User: What is the target, and where does the binder sit?

Model: It is a helix-turn-helix type 11 domain-containing protein from unclassified Bacteroidota, possibly just one domain of it. The site spans helices, strands and a loop, and is rich in lysine and arginine.

User: The target sequence is MLIPNWYNTKTTVKTKVKSSQKSSQKSSQKIIDLIKNDKFVTTEDMANSISISRRAIAKQIAKLKKEGIIERIGPDKGGYWKLLK

The starting design, a 92-residue minibinder, is SLRMYARLLERKALQLMNVDPDSGYRIYELAMDIMDIADNIENGKPFEGFALEVIGKLEAAMKREDPNSELYKTLRDARERIEEIVRAARNQ

This is the structural model for those sequences.
Amino acid sequence: MLIPNWYNTKTTVKTKVKSSQKSSQKSSQKIIDLIKNDKFVTTEDMANSISISRRAIAKQIAKLKKEGIIERIGPDKGGYWKLLK
Amino acid sequence: SLRMYARLLERKALQLMNVDPDSGYRIYELAMDIMDIADNIENGKPFEGFALEVIGKLEAAMKREDPNSELYKTLRDARERIEEIVRAARNQ
């Protein structure tokens, strides 16, 4: 006699936490993502990619450096971004 | 050229931000101000009033720096170049 197995579906489904994702990315997170993609990205490239001014990019970079998230590595005429966290 | 000094200051500002983010940001803003002067000159727009304002900012920044530092020397050279440009404009 074959007994179907479908009655074993007693699993109680709890919707745990709906993944709460910010509805928009902050400019600082976009800068981090650009650095992850290309550590040699320039501030001009960041400004163009995010569509904000170079002054706004520099403000966010200063914030990220104050928070210990990024560092500029190398000589004045070159170098790259290092993610610290 | 004037843009050369702006690029030098931008690079030094990014390095300064590693140790003093607020000071580094102020120098970065100066670099962008100098680029704006260069843009106005290239596009035939008025620049003298803004250039005089930027000279004042450069002098203030120099007071906060060690006179023997490369940053001080770059700020001084930028100021002197802008002063030369303003003088040339007034004689034309």

How are replacements judged?

Model: All structures and outcomes here are computed, with effects on binding inferred from models of the complex rather than measured. Each variant is compared with the current lead, initially the starting design.

User: In the binder's second helix, D33 forms a salt bridge with target R55. What does D33E do?

Model: Computed binding goes down sharply, leaving no reliable pose. The charge is unchanged, so the longer side chain may place it poorly.

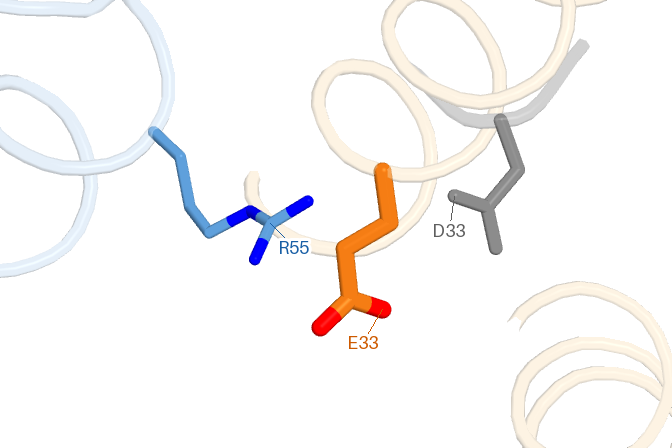
D33E beside R55, with the old side chain gray, the new one orange and target residues blue. Dashes in these pictures mark polar contacts in a single prediction; the text goes by what most predictions agree on, which may be fewer bonds.

User: In the same helix, Y25 rests against target A58 and K59. What about Y25D?

Model: Predicted binding is much weaker, and the binder's placement becomes uncertain. A short, charged aspartate probably cannot cover the surface that the ring does.

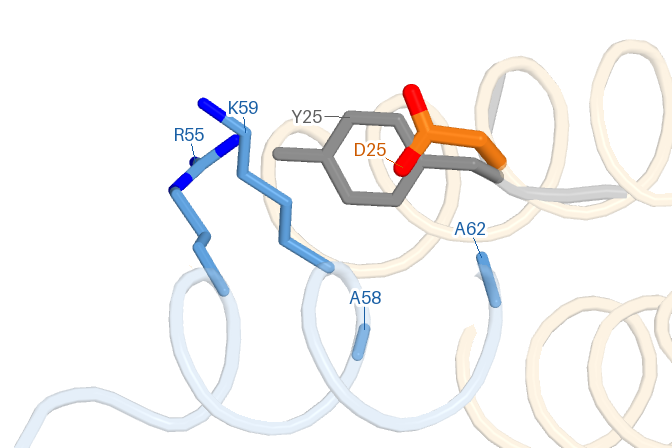
Y25D overlaid on the earlier pose, near target R55, A58, K59 and A62.

User: M17, in the binder's first helix, touches target A62 and K65. How does M17Q fare?

Model: The modelled interface deteriorates badly, with no dependable arrangement. Glutamine is similar in size but polar, which suggests this spot needs a hydrophobic group.

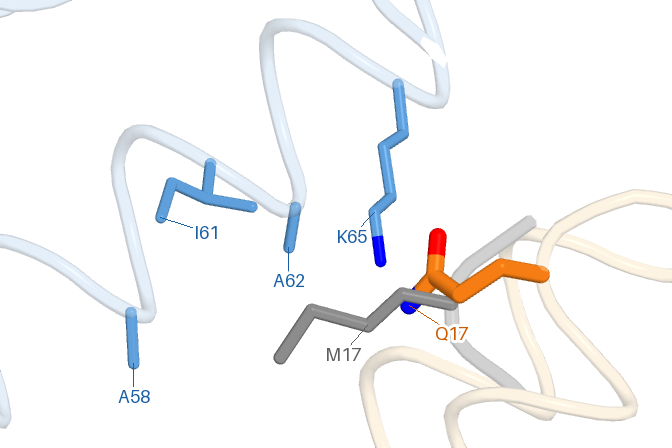
M17Q with target A58, I61, A62 and K65.

User: R11, also in the first helix, lies against the target's loop at D76 and K77. And R11V?

Model: Predicted binding is weaker, and the pose is unresolved. Valine likely lacks the reach, and gives up a positive charge near D76.

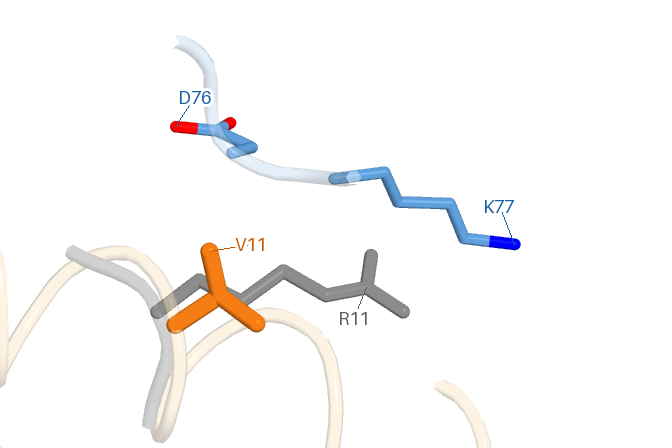
R11V near target D76 and K77.

User: Second-helix Y28 hydrogen-bonds to target T43 and contacts A58. What happens with Y28E?

Model: Computed binding drops steeply, and no trustworthy pose emerges. Glutamate can accept hydrogen bonds, but presumably cannot replace the ring's bulk.

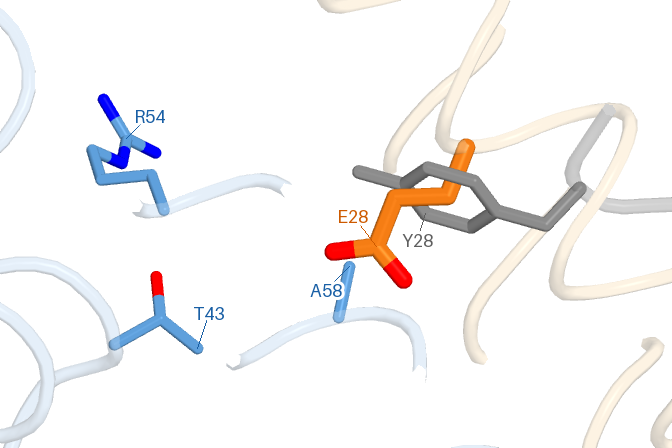
Y28E with target T43, R54 and A58.

User: P21, early in the binder's second helix, meets target A62 and K66. What of P21Q?

Model: It is predicted to be very damaging, with the docking left in doubt. Proline may both fit snugly here and help shape the start of the helix.

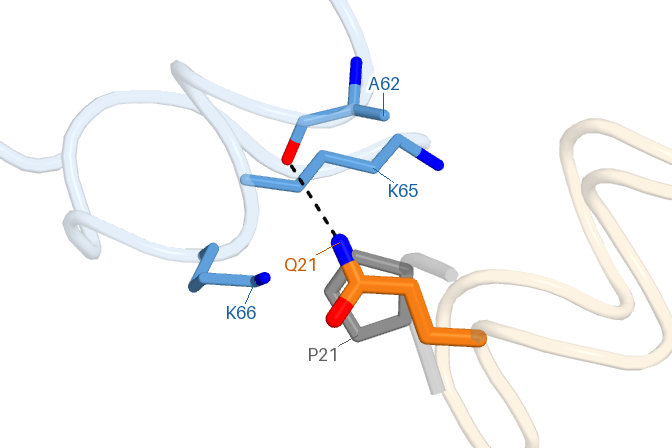
P21Q beside target A62, K65 and K66.

User: First-helix E10 hydrogen-bonds to target T43 and forms a salt bridge with R54. What does E10K do?

Model: The modelled interface deteriorates severely, and the binder finds no settled position. Reversing the charge probably turns attraction to R54 into repulsion.

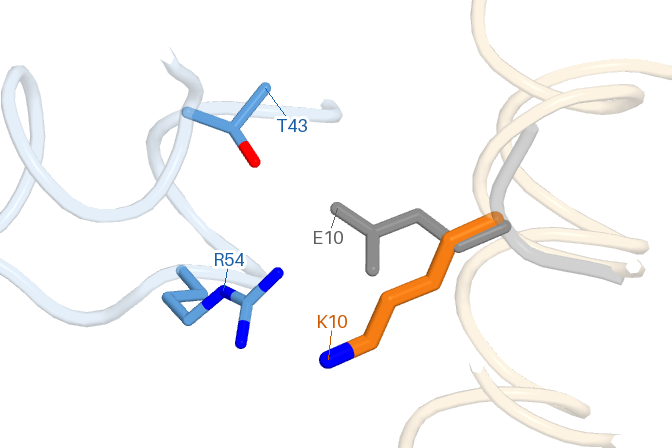
E10K overlaid on the earlier pose, with target T43 and R54.

User: Binder L14 nestles against target T43 and W81, with a backbone hydrogen bond to K65. How about L14M?

Model: Computed binding goes down, without a credible pose. Both residues are hydrophobic, so leucine's branched shape may be what matters.

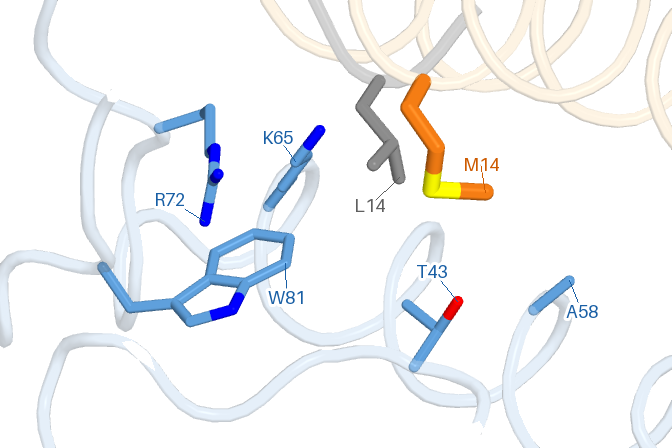
L14M among target T43, A58, K65, R72 and W81.

User: Returning to binder E10, the partner of target T43 and R54, what about E10V?

Model: Predicted binding is weaker and the pose uncertain, though the loss is smaller than with lysine. That fits valine forfeiting the polar contacts without adding repulsion.

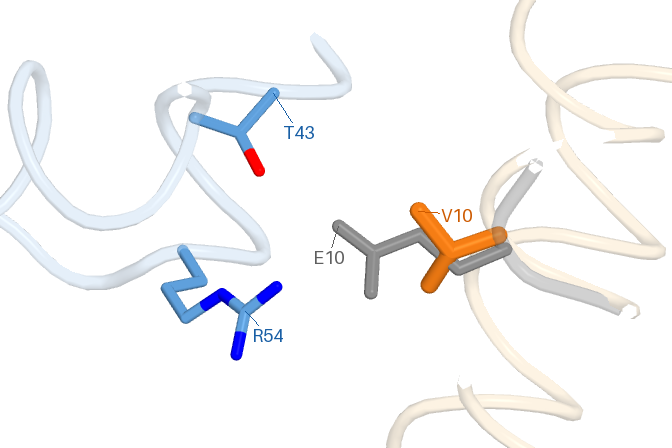
E10V overlaid on the earlier pose, near target T43 and R54.

User: E29, in the binder's second helix, only grazes target R55. What does E29M change?

Model: It is predicted to be tolerated, with about the same outcome, so the lead stays. Methionine lies along R55, but that contact apparently offers no net gain over glutamate.

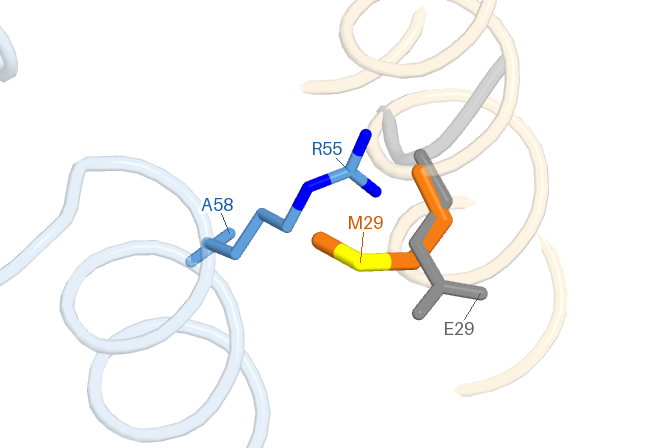
E29M with target R55 and A58.

User: And M17F, replacing the binder methionine that touches target A62 and K65?

Model: Predicted binding is much stronger, and this variant becomes the current lead. F17 sits against target A58, I61 and A62. The ring probably fills this hydrophobic patch better, consistent with polar glutamine faring poorly.

Neighboring contacts shift too. Binder N18 and P21 now press against target K65, and Y28 against T43. Binder L14 leaves T43, and both L14 and N18 lose their hydrogen bonds to K65.

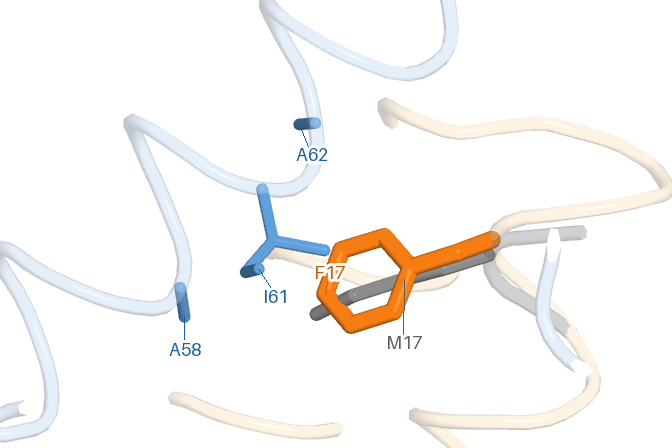
M17F with target A58, I61 and A62, the old binder overlaid on the new pose.

User: K45, in a binder loop, has no lasting contact with the target. What does K45E do to the new lead?

Model: Computed binding goes down. Glutamate makes no persistent target contact either, so the contacts do not explain the loss.

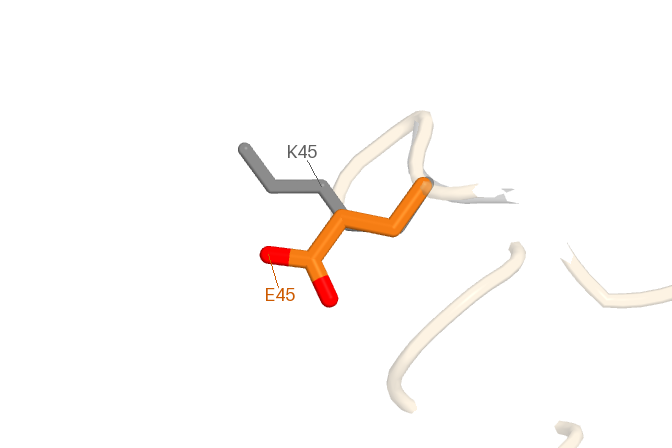
K45E, with the old binder overlaid on the new pose and no target residue close enough to draw.

User: In the current lead, Y28 hydrogen-bonds to target T43 and R54 and lies against both, as well as A58. How does Y28E fare here?

Model: Again the modelled interface deteriorates greatly, with no clear placement. Even beside an arginine, negative charge seems a poor substitute for tyrosine's ring and hydroxyl.

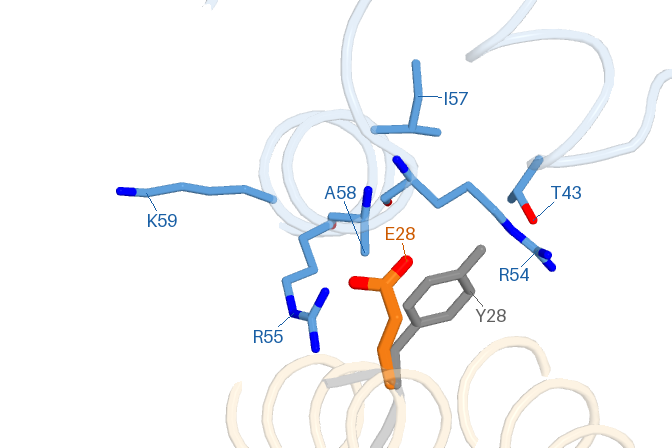
Y28E overlaid on the earlier pose, with target T43, R54, R55, I57, A58 and K59.

User: Binder E29 still just brushes target R55. What about E29N?

Model: It is predicted to be advantageous, and the current lead now carries both M17F and E29N. N29 hydrogen-bonds to R55, with a backbone hydrogen bond as well. The shorter amide probably meets the arginine at a better distance than glutamate, while methionine offers only nonpolar contact.

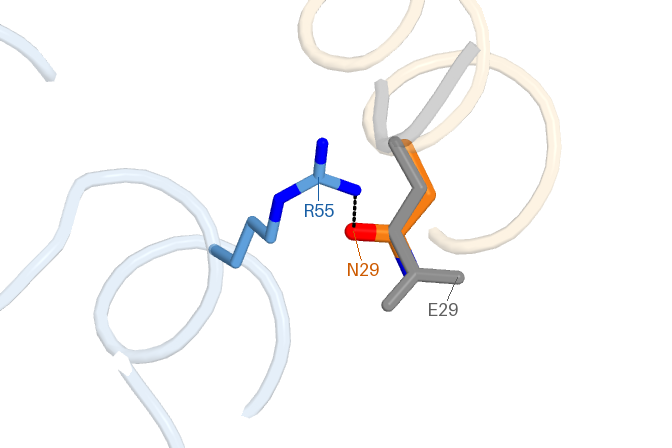
E29N beside target R55.

User: First-helix Q15 hydrogen-bonds to the target backbone at G74 and P75, and touches D76. What does Q15L do?

Model: Predicted binding is essentially unchanged, so the lead keeps Q15. Leucine rests against target R72 and D76, while binder K12 loses its packing with D76. The new nonpolar contact may roughly offset the lost interactions.

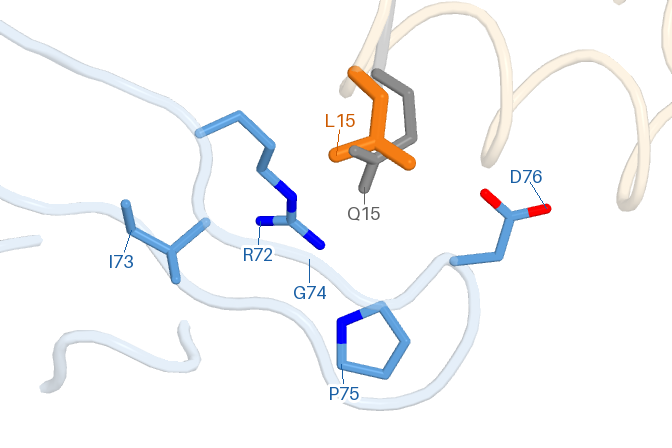
Q15L with target R72, I73, G74, P75 and D76.

User: N18, in the same helix, contacts target K65 and R72 and hydrogen-bonds to the R72 backbone. And N18S?

Model: Computed binding falls heavily, and the pose becomes unreliable. Serine is probably too short to reach that backbone.

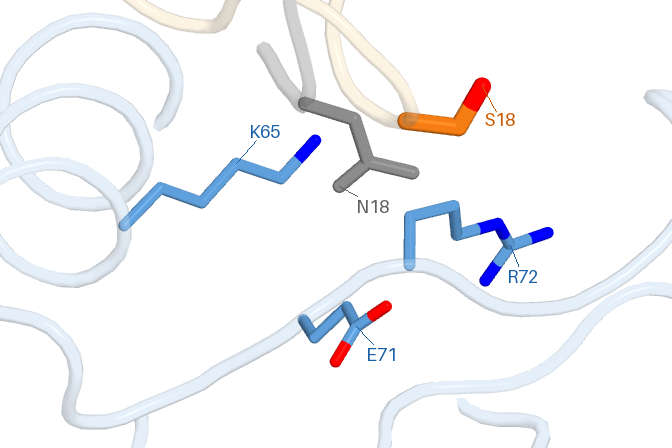
N18S near target K65, E71 and R72.

User: Which design comes out best?

Model: The one combining M17F and E29N, with much stronger predicted binding than the start and a confidently modelled interface.

Its sequence is SLRMYARLLERKALQLFNVDPDSGYRIYNLAMDIMDIADNIENGKPFEGFALEVIGKLEAAMKREDPNSELYKTLRDARERIEEIVRAARNQ

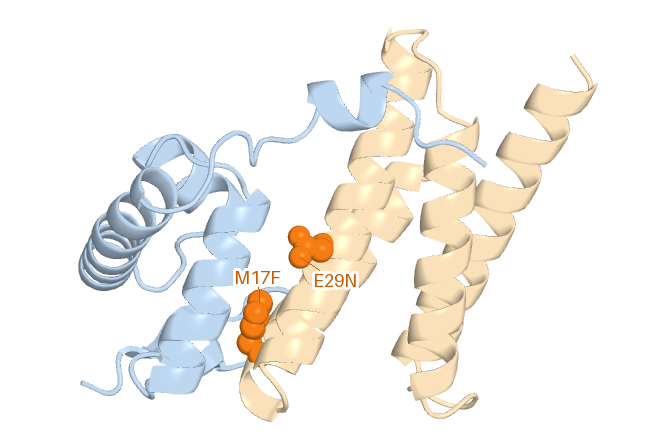
The final complex, with the target pale blue, the binder pale orange and side chains that differ from the start as orange spheres.

User: What does this target want from a binder?

Model: The predictions favor a hydrophobic center on the binder's first two helices. It has an aromatic F17 against target A58, I61 and A62, a branched L14 against R72 and W81, and a compact P21 against A62, K65 and K66. Tyrosines at binder positions 25 and 28 flank target A58, with Y28 also hydrogen-bonding to T43 and R54.

Around that center, they favor polar groups of the right length: binder E10 for target R54, N29 and D33 for R55, N18 for the R72 backbone, and a long R11 beside D76. Binder K12, D22 and D36 add salt bridges to target D76, K66 and R55 respectively, though no variant tests them. Position 15 accepts glutamine or leucine.

The predictions argue against polar replacements in the center, losing the acid at binder position 10, shortening 11 or 18, and lengthening 33. Although the site is basic, adding acid is no shortcut: it lowers computed binding at binder positions 25 and 28, and even at 45, away from the interface.